Designing a minibinder against heat shock protein HslJ

The target is heat shock protein HslJ: MKKLSFALSGMAVTLLMAACSNSMNTTGGNHKLEGTSWKLTSLSSITGDLPKTPKEVTLQLDTGRVYGSGGCNRYFGSYSLNGSSLKFNGVASTKMFCQGAMEVEDGLMQSINNTDGYFIQGKWLSLLKGADTLAKFEASRTIPK

We start from this 77-residue minibinder: SREELRRELLERYSGLYEEFRKLGGSEEQFLEQVLEMYDFGSRPAKRDGDMTEDEVYALIEAQMKVLIEQARKALAQ

The predicted pose of the binder on its target:
């Protein structure tokens, strides 16, 4: 029986981690995409320095889940990863209004929703659409247990 | 009181559950997804501070809306 329930269940529940960070566009000495806490440093939608936000803007990928802070609101969703291909899916955020944060939050969500790949050089992560850089992040610290 | 939580979540998101059913989803599938999100959101946060209960509920609603819309688009193909 062809049911949407199979497709919806597959999209929503089976957030499979491919075993696959080993297909990275990274070189030795690079931080890993998964398990690193990333801090946003630039968005293509914002010229110059990012506006200050009430909370740090973060991105984390772990076991098929993407999550973090958009500067005021929280977000989470899923991702799929195949070599240098990276796609986020079902990413949603809380909707509090926070003066000074909305441009950054909107730009981050737009970048996430348009991502089809990534590139890491050392501590720097770029989210890409084709050859275009949508957002850049700096590795913070690995959060201890 | 896992059973109480299941009833509370199903009632809280009853409008989304009805949309999910119209697309062929079962109650068990809906609750599995919503409970996973609830459990994830209730975890102690490492970097960004713990989520409040209201934040968890808001994120579940937002994500289920996205997933339902994606499923609706997939069926229209």
């Amino acid at each position: 029986m062809k049911k949407l329930s199979f497709a919806l269940s597959g999209m929503a529940v089976t957030l499979l981690m491919a075993a696959c960070s080993n297909s990275m566009n990274t070189t030795g000495g690079n931080h890993k995409l998964e398990g690193t806490s990333w801090k946003l440093t630039s968005l293509s939608s914002i010229t110059g320095d990012l506006p200050k936000t009430p909370k740090e803007v973060t991105l984390q990928l772990d076991t098929g889940r993407v999550y973090g802070s958009g500067g005021c609101n929280r977000y989470f969703g899923s991702y799929s990863l195949n070599g240098s291909s990276l796609k986020f899916n079902g990413v949603a955020s809380t909707k509090m209004f926070c003066q000074g944060a909305m441009e950054v939050e909107d730009g981050l969500m737009q970048s996430i929703n348009n991502t089809d790949g990534y590139f890491i050089q050392g501590k720097w992560l770029s989210l890409l659409k084709g050859a275009d850089t949508l957002a850049k992040f700096e590795a913070s610290r690995t959060i201890p247990k | 009181s896992r059973e109480e939580l299941r009833r509370e979540l199903l009632e809280r998101y009853s409008g989304l559950y009805e949309e999910f059913r119209k697309l062929g989803g079962s109650e068990e599938q809906f609750l599995e997804q919503v409970l996973e999100m609830y459990d994830f959101g209730s975890r102690p946060a490492k970097r960004d501070g713990d989520m409040t209960e209201d934040e968890v509920y808001a994120l579940i609603e937002a994500q289920m809306k996205v997933l339902i819309e994606q499923a609706r688009k997939a069926l229209a193909q």

Every structure here is a computer prediction, and every outcome is calculated from the modelled interface rather than measured.

1. We begin with S26T and Q33M. The binder's Ser26 sits in a loop with no stable hold on the target, while its Gln33, in helix 2, just grazes target Arg65. The pair is predicted to improve binding and becomes the running best. Neither new residue makes a lasting contact, but binder Arg43 gains a salt bridge to target Asp62. The benefit may therefore be indirect, and we cannot assign it to either mutation.

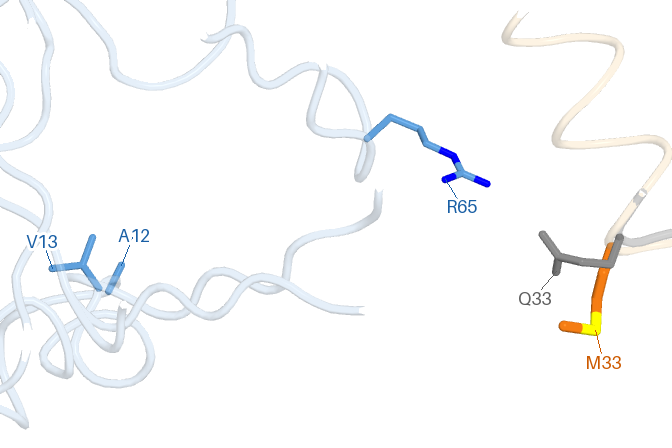
Q33M with target Ala12, Val13 and Arg65; in the close-ups, the old side chain is gray, the new one orange and target residues blue. Throughout, dashed lines are the polar contacts of just the one model drawn; the discussion ignores those that don't recur across predictions.

2. Next is D48T, in the binder's loop between helices 2 and 3. Asp48 rests against target Thr58 and hydrogen-bonds to it, while its backbone bonds to target Arg74. The variant underperforms badly in silico and is dropped. Thr48 finds no regular partner, and the binder docks differently. Threonine is uncharged and branches close to the backbone, so it probably preserves neither aspartate's hydrogen bonding nor the shape of the loop.

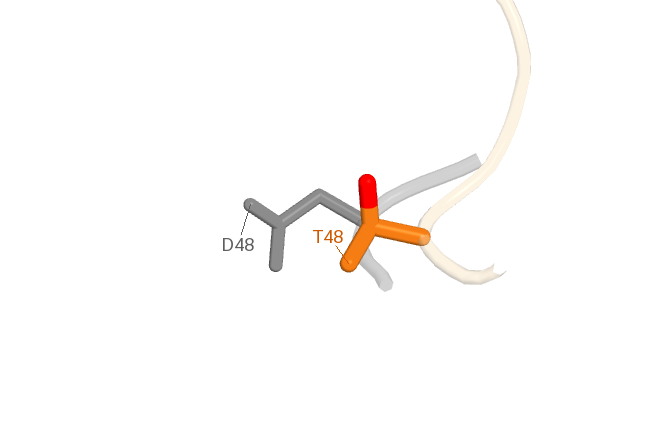
D48T, with the earlier binder superimposed on the variant's pose.

3. This trial combines M37I, R47K and E55T. Binder Met37, in helix 2, lies against target Phe76. Arg47, in the loop, has a salt bridge to target Glu56 and a hydrogen bond to target Ser140, and Glu55, in helix 3, brushes target Arg74 and Thr94. The combination comes out far behind in the prediction and is discarded. The binder adopts another pose, with Ile37 against target Thr94 and Met96, and Lys47 and Thr55 disengaged. Even substitutions that look conservative change shape and reach, though any of these three could be responsible.

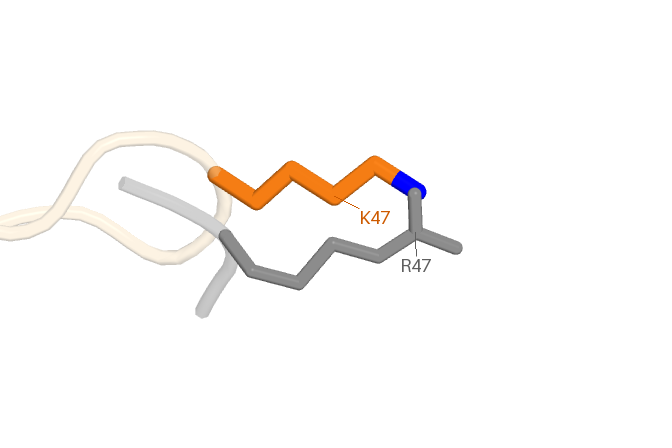
R47K, with the earlier binder overlaid on the new pose.

4. Now we take R47F alone, replacing the loop arginine that bonds to target Glu56 and Ser140. It outperforms the running best in silico and is carried forward. Phe47 nestles against target Thr36, Ser37, Gln60 and Pro144. Target Arg74 also gains a hydrogen bond from the backbone of binder Asp50, plus packing and a salt bridge from binder Glu55. The flat ring probably suits the proline and the carbon portions of the polar side chains, and may settle the loop around Arg74.

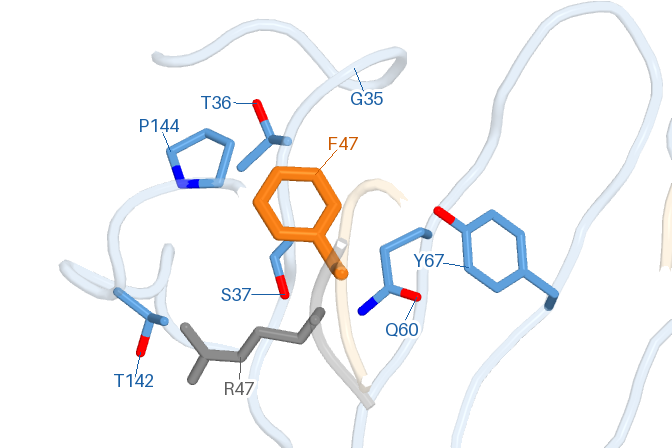
R47F among target Gly35, Thr36, Ser37, Gln60, Tyr67, Thr142 and Pro144.

5. M37P changes the helix 2 methionine that leans on target Phe76. By the score, the result is greatly inferior, so Met37 stays. The prediction can no longer place the binder reliably. Proline lacks the amide hydrogen that a helix uses for its backbone bonds, so it likely distorts helix 2 as well as removing a flexible, nonpolar partner for the target's ring.

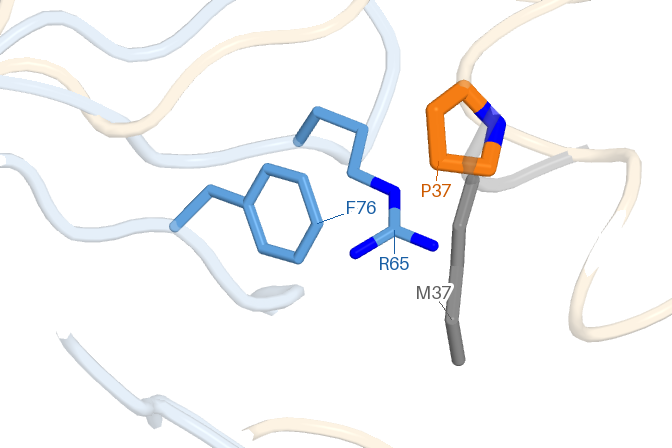
M37P beside target Arg65 and Phe76, with the variant superimposed on the earlier pose.

6. With E55K we reverse the charge of the helix 3 glutamate that lies along target Arg74 and forms a salt bridge with it. This is predicted to impair binding severely, and we retain Glu55. No dependable docking emerges. The simplest reading is that lysine turns attraction into repulsion, right beside an arginine that the binder's loop also holds.

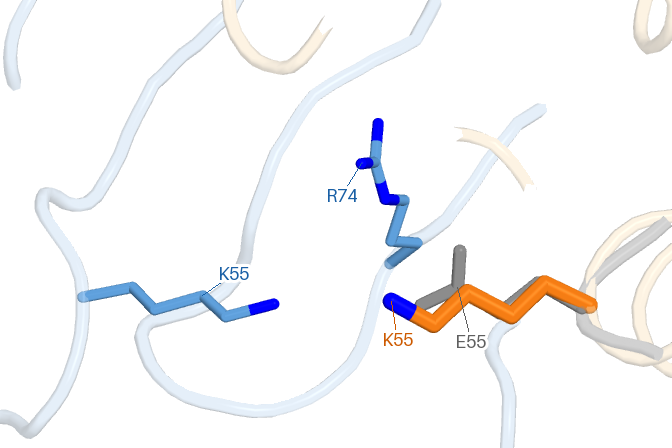
E55K near target Lys55 and Arg74, with the variant placed in the earlier pose.

7. Here F47V, I60W and Q70D come together. Binder Phe47 covers target Thr36, Ser37, Gln60 and Pro144; in helix 3, Ile60 skims target Phe76 and Gln70 skims target Gly90. The variant falls far behind in the prediction and is set aside. Its position on the target is uncertain. Valine may be too small to replace the ring, and tryptophan too bulky for position 60, but we cannot separate those effects from the added aspartate.

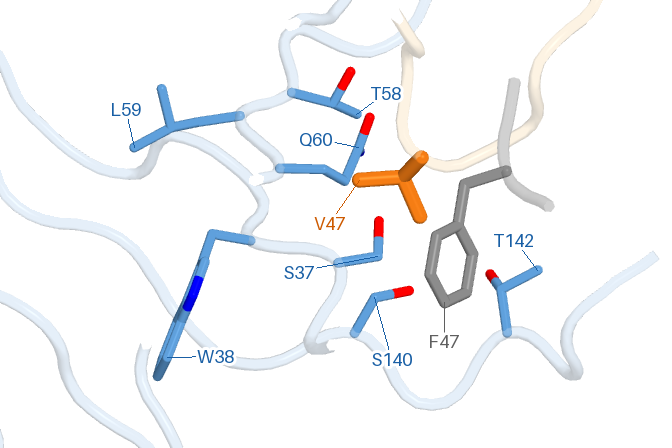
F47V overlaid on the earlier pose, with target residues including Ser37, Thr58, Gln60 and Thr142.

8. We turn to D48Q with A62I. In the binder's loop, Asp48 hydrogen-bonds to target Thr58 and Arg74, while Ala62 of helix 3 lightly touches target Ala92 and Ser93. Predicted binding is sharply diminished, and neither mutation is kept. There is no trustworthy pose to inspect. Both replacements for Asp48 have now fared poorly, suggesting a need for its short, charged side chain, although crowding by Ile62 could also contribute.

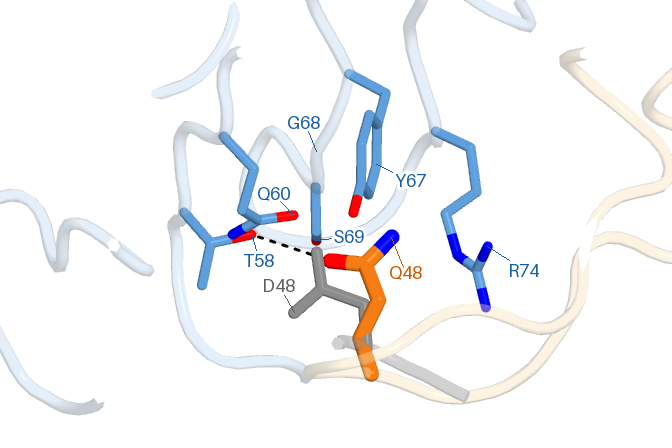
D48Q with target Thr58, Gln60, Tyr67, Gly68, Ser69 and Arg74.

9. Consider K46D and Q63A. The binder's loop residue Lys46 shares a backbone-to-backbone hydrogen bond with target Lys145. Its Gln63, in helix 3, rests on target Phe76 and hydrogen-bonds to target Arg65 and the backbone of target Gly90. The pair proves far inferior by the score and is dropped. Asp46 has no consistent contact, and Ala63 scarcely reaches target Ala92. The binder shifts, and its Glu55 and Leu59 let go of target Arg74. Alanine cannot supply glutamine's side-chain hydrogen bonds, which plausibly matters, but so might the charge reversal at 46.

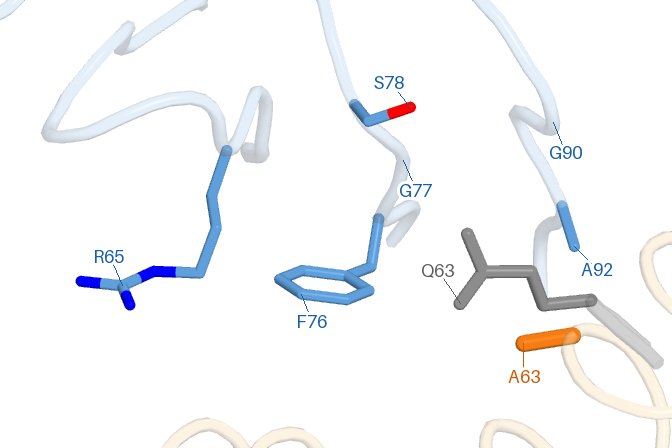
Q63A with target Arg65, Phe76, Gly77, Ser78, Gly90 and Ala92.

10. This trial pairs M37P with E55D, changing the binder's methionine against target Phe76 and its glutamate bridged to target Arg74. It underperforms by a wide margin in silico, leaving the running best unchanged. The binder finds no convincing placement. Aspartate keeps the charge with less reach, but M37P has this effect by itself, so we learn little about whether the shorter acid would serve.

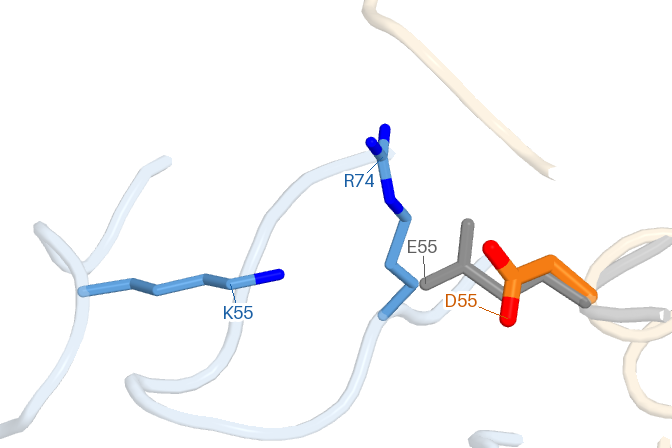
E55D near target Lys55 and Arg74, with the variant aligned to the earlier pose.

11. Now come F47Q, G49E and E55I. Binder Phe47 occupies the patch around target Pro144, while Gly49, through its backbone, and Glu55, through its side chain, both hold target Arg74. The prediction puts this variant far behind, and we discard it. Glu49 forms a salt bridge with Arg74, and both it and Ile55 lie against that arginine. However, the pose moves, Gln47 has no firm contact, and binder Asp48 loses target Thr58 and Arg74. A new salt bridge apparently cannot make up for a displaced loop, which may depend on both the ring and glycine's flexibility.

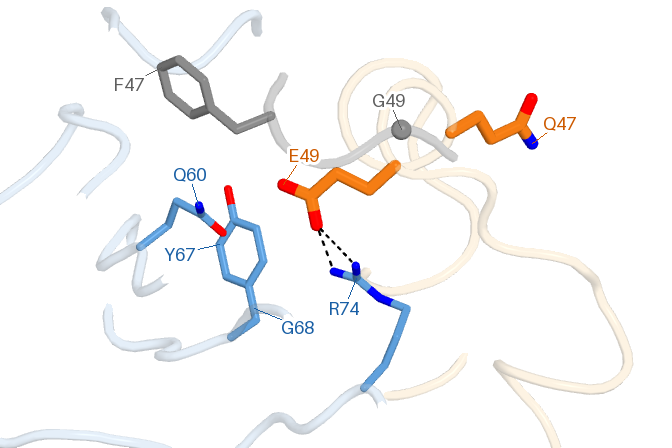
F47Q and G49E with target Gln60, Tyr67, Gly68 and Arg74, the earlier binder overlaid on the new pose.

12. K46E alters only the loop lysine whose backbone pairs with that of target Lys145. The mutation is predicted to diminish binding, so Lys46 remains. Glu46 sits against target Pro144 instead of making that hydrogen bond, and binder Glu55 loses its packing against target Arg74. A side chain can apparently influence a backbone contact by repositioning the loop. The earlier variant containing K46D is also consistent with an acid being unwelcome here.

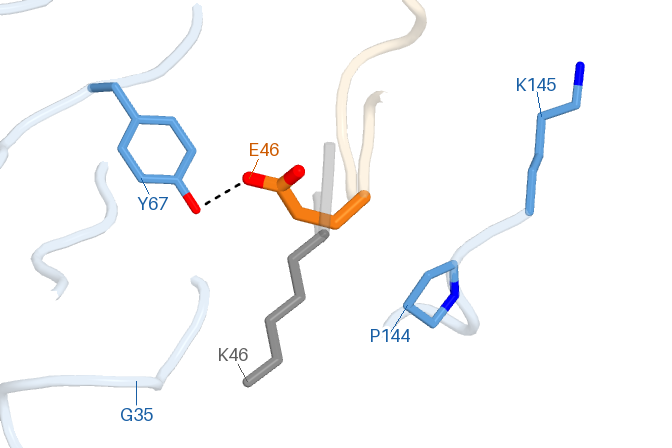
K46E with target Gly35, Tyr67, Pro144 and Lys145.

13. I60F puts an aromatic ring in helix 3, where the binder's isoleucine only grazes target Phe76. In silico it underperforms heavily, and we keep Ile60. Phe60 makes no persistent contact with the target. The binder slides, bringing its Lys46 onto target Tyr67 and pulling its Glu55 and Leu59 off target Arg74. Together with the variant containing I60W, this suggests that a large ring here disturbs how the helix is seated.

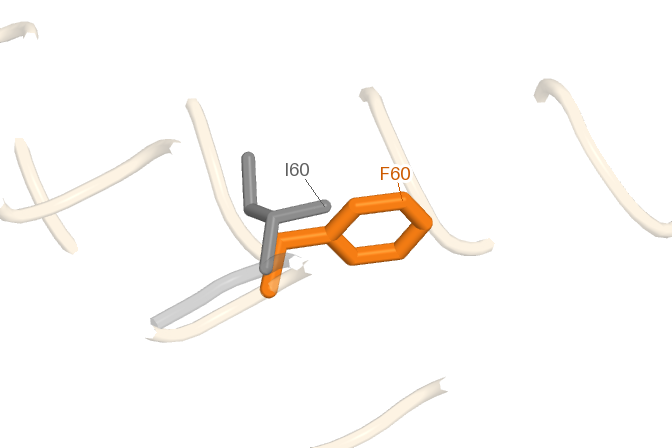
I60F, with the earlier binder aligned to the variant's pose.

14. Q70E, A71G and A74E all lie toward the end of the binder's helix 3. Gln70 brushes target Gly90, and neither alanine has a regular target contact. The trio is superior by the score and becomes the running best. Glu70 still only brushes Gly90, and binder Gly71 and Glu74 remain unengaged, but binder Phe47 now also reaches target Thr142. A subtle change in seating or overall charge might help; the local contacts do not explain the gain or single out a mutation.

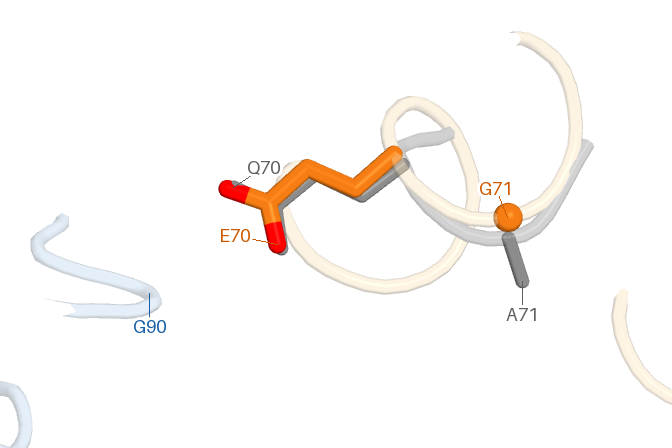
A71G and Q70E, shown with target Gly90.

15. F47R returns the starting arginine to the binder's loop, where Phe47 now contacts target Thr36, Ser37, Gln60, Thr142 and Pro144. It is predicted to impair binding greatly, so phenylalanine stays. The complex has no reliable arrangement. This supports the idea from trial 4 that the patch prefers a ring to a flexible, charged chain, though the contacts do not tell us why arginine allows a defined pose in the earlier designs and not here.

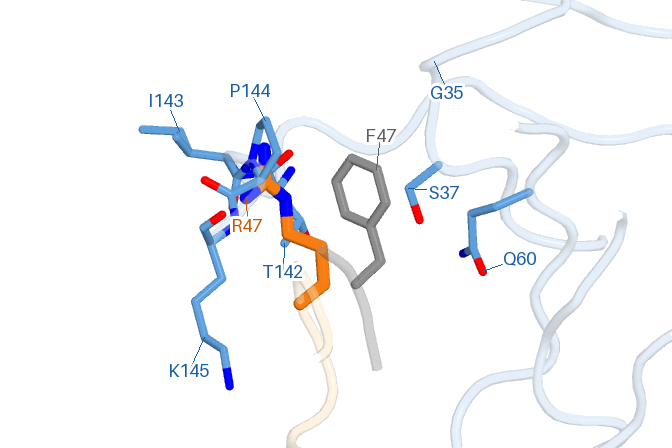
F47R superimposed on the earlier pose, with target residues including Ser37, Gln60, Thr142 and Pro144.

16. Next we have L59Y and E70S, both in helix 3. Binder Leu59 is tucked among target Arg74, Tyr75, Phe76, Ser93 and Thr94, while Glu70 just reaches target Gly90. The score rates the pair much inferior, and it is not kept. Tyr59 lies against target Phe76 and Gly77, and Ser70 has no stable partner. As the pose shifts, binder Phe40, Gly41 and Arg43 pick up target Gly64, Arg65 and Thr63, respectively. But Phe40 leaves target Tyr67 and Phe76, and binder Glu36 loses its salt bridge to Arg65. Tyrosine is probably too long for leucine's niche, although E70S may contribute.

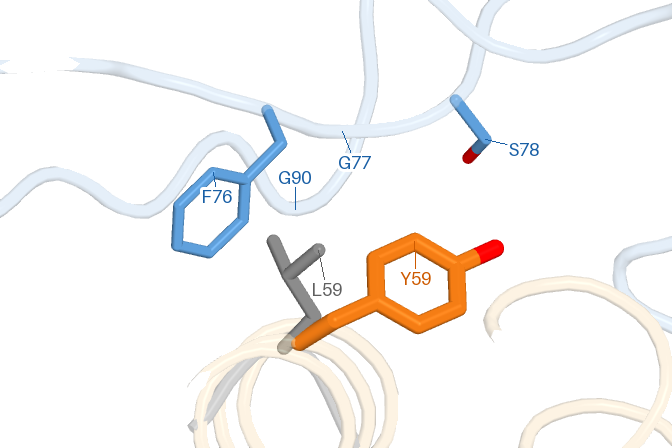
L59Y with target Phe76, Gly77, Ser78 and Gly90, the earlier binder superimposed on the new pose.

17. Take F40I, K46R and F47W together. Binder Phe40, in helix 2, lies against target Arg65, Tyr67 and Phe76. Lys46 has a salt bridge to target Asp62 and a backbone bond to target Lys145, and Phe47 fills the patch around target Pro144. This variant comes out far behind in the prediction and is dropped. Ile40 keeps the same partners, and Arg46 keeps the salt bridge while adding target Tyr67. Trp47, however, moves to target Tyr67, Gly68 and Arg74. In the shifted pose, binder Ala45 and Asp48 engage target Arg141, while the hydrogen bonds from Asp48 to target Thr58, and from Asp48 and Gly49 to target Arg74, disappear. The larger ring may draw the loop out of place, though it is not tested alone.

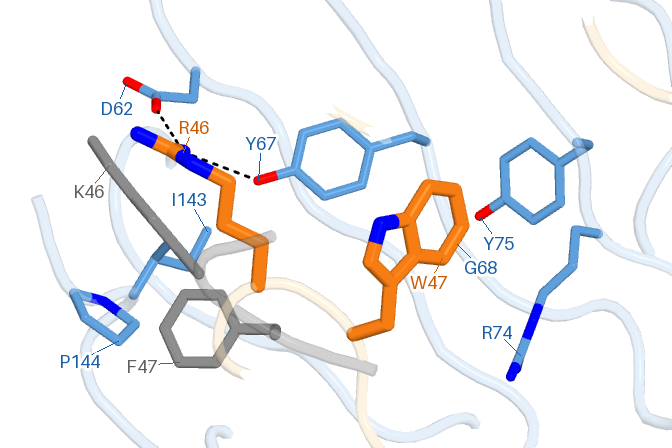
F47W and K46R with target residues including Asp62, Tyr67, Arg74 and Pro144, the earlier binder overlaid on the new pose.

The best design overall comes from trial 14 and carries S26T, Q33M, R47F, Q70E, A71G and A74E. It far outperforms the starting design in silico, and its interface is predicted with confidence.

Its sequence is: SREELRRELLERYSGLYEEFRKLGGTEEQFLEMVLEMYDFGSRPAKFDGDMTEDEVYALIEAQMKVLIEEGRKELAQ

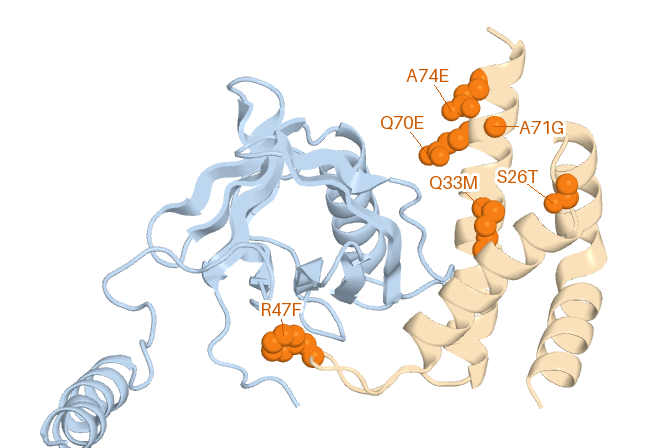
The whole final complex, with the target pale blue, the binder pale orange and side chains that differ from the start as orange spheres.

So what does HslJ want from a binder? In the binder's loop, the predictions favor phenylalanine at 47 for the patch around target Pro144, the only gain traced to a single mutation. They favor a short acid, Asp48, for target Thr58, with the backbone of binder residues 48 to 50 hydrogen-bonding to target Arg74. Binder Met51 and the negatively charged Glu55 also meet that arginine, while Lys46 links to target Asp62 and Lys145.

On the helices, the favored design surrounds target Phe76 with the nonpolar Met37, Phe40 and Leu59. Binder Gln63 joins them and adds hydrogen bonds, and binder Glu36 pairs with target Arg65. Mutations at the margins of the interface can help too, although here they do so in groups and for unclear reasons.

The predictions argue against proline at binder position 37, glutamate at 46, arginine at 47, threonine at 48, a positive charge at 55 and a large ring at 60. Less directly, the combined mutations caution against enlarging Leu59, shortening Gln63 or otherwise replacing Phe47. Above all, they favor keeping the binder seated on target Arg74 and Phe76: whenever the pose moves in these trials, the new contacts fail to make up for the change.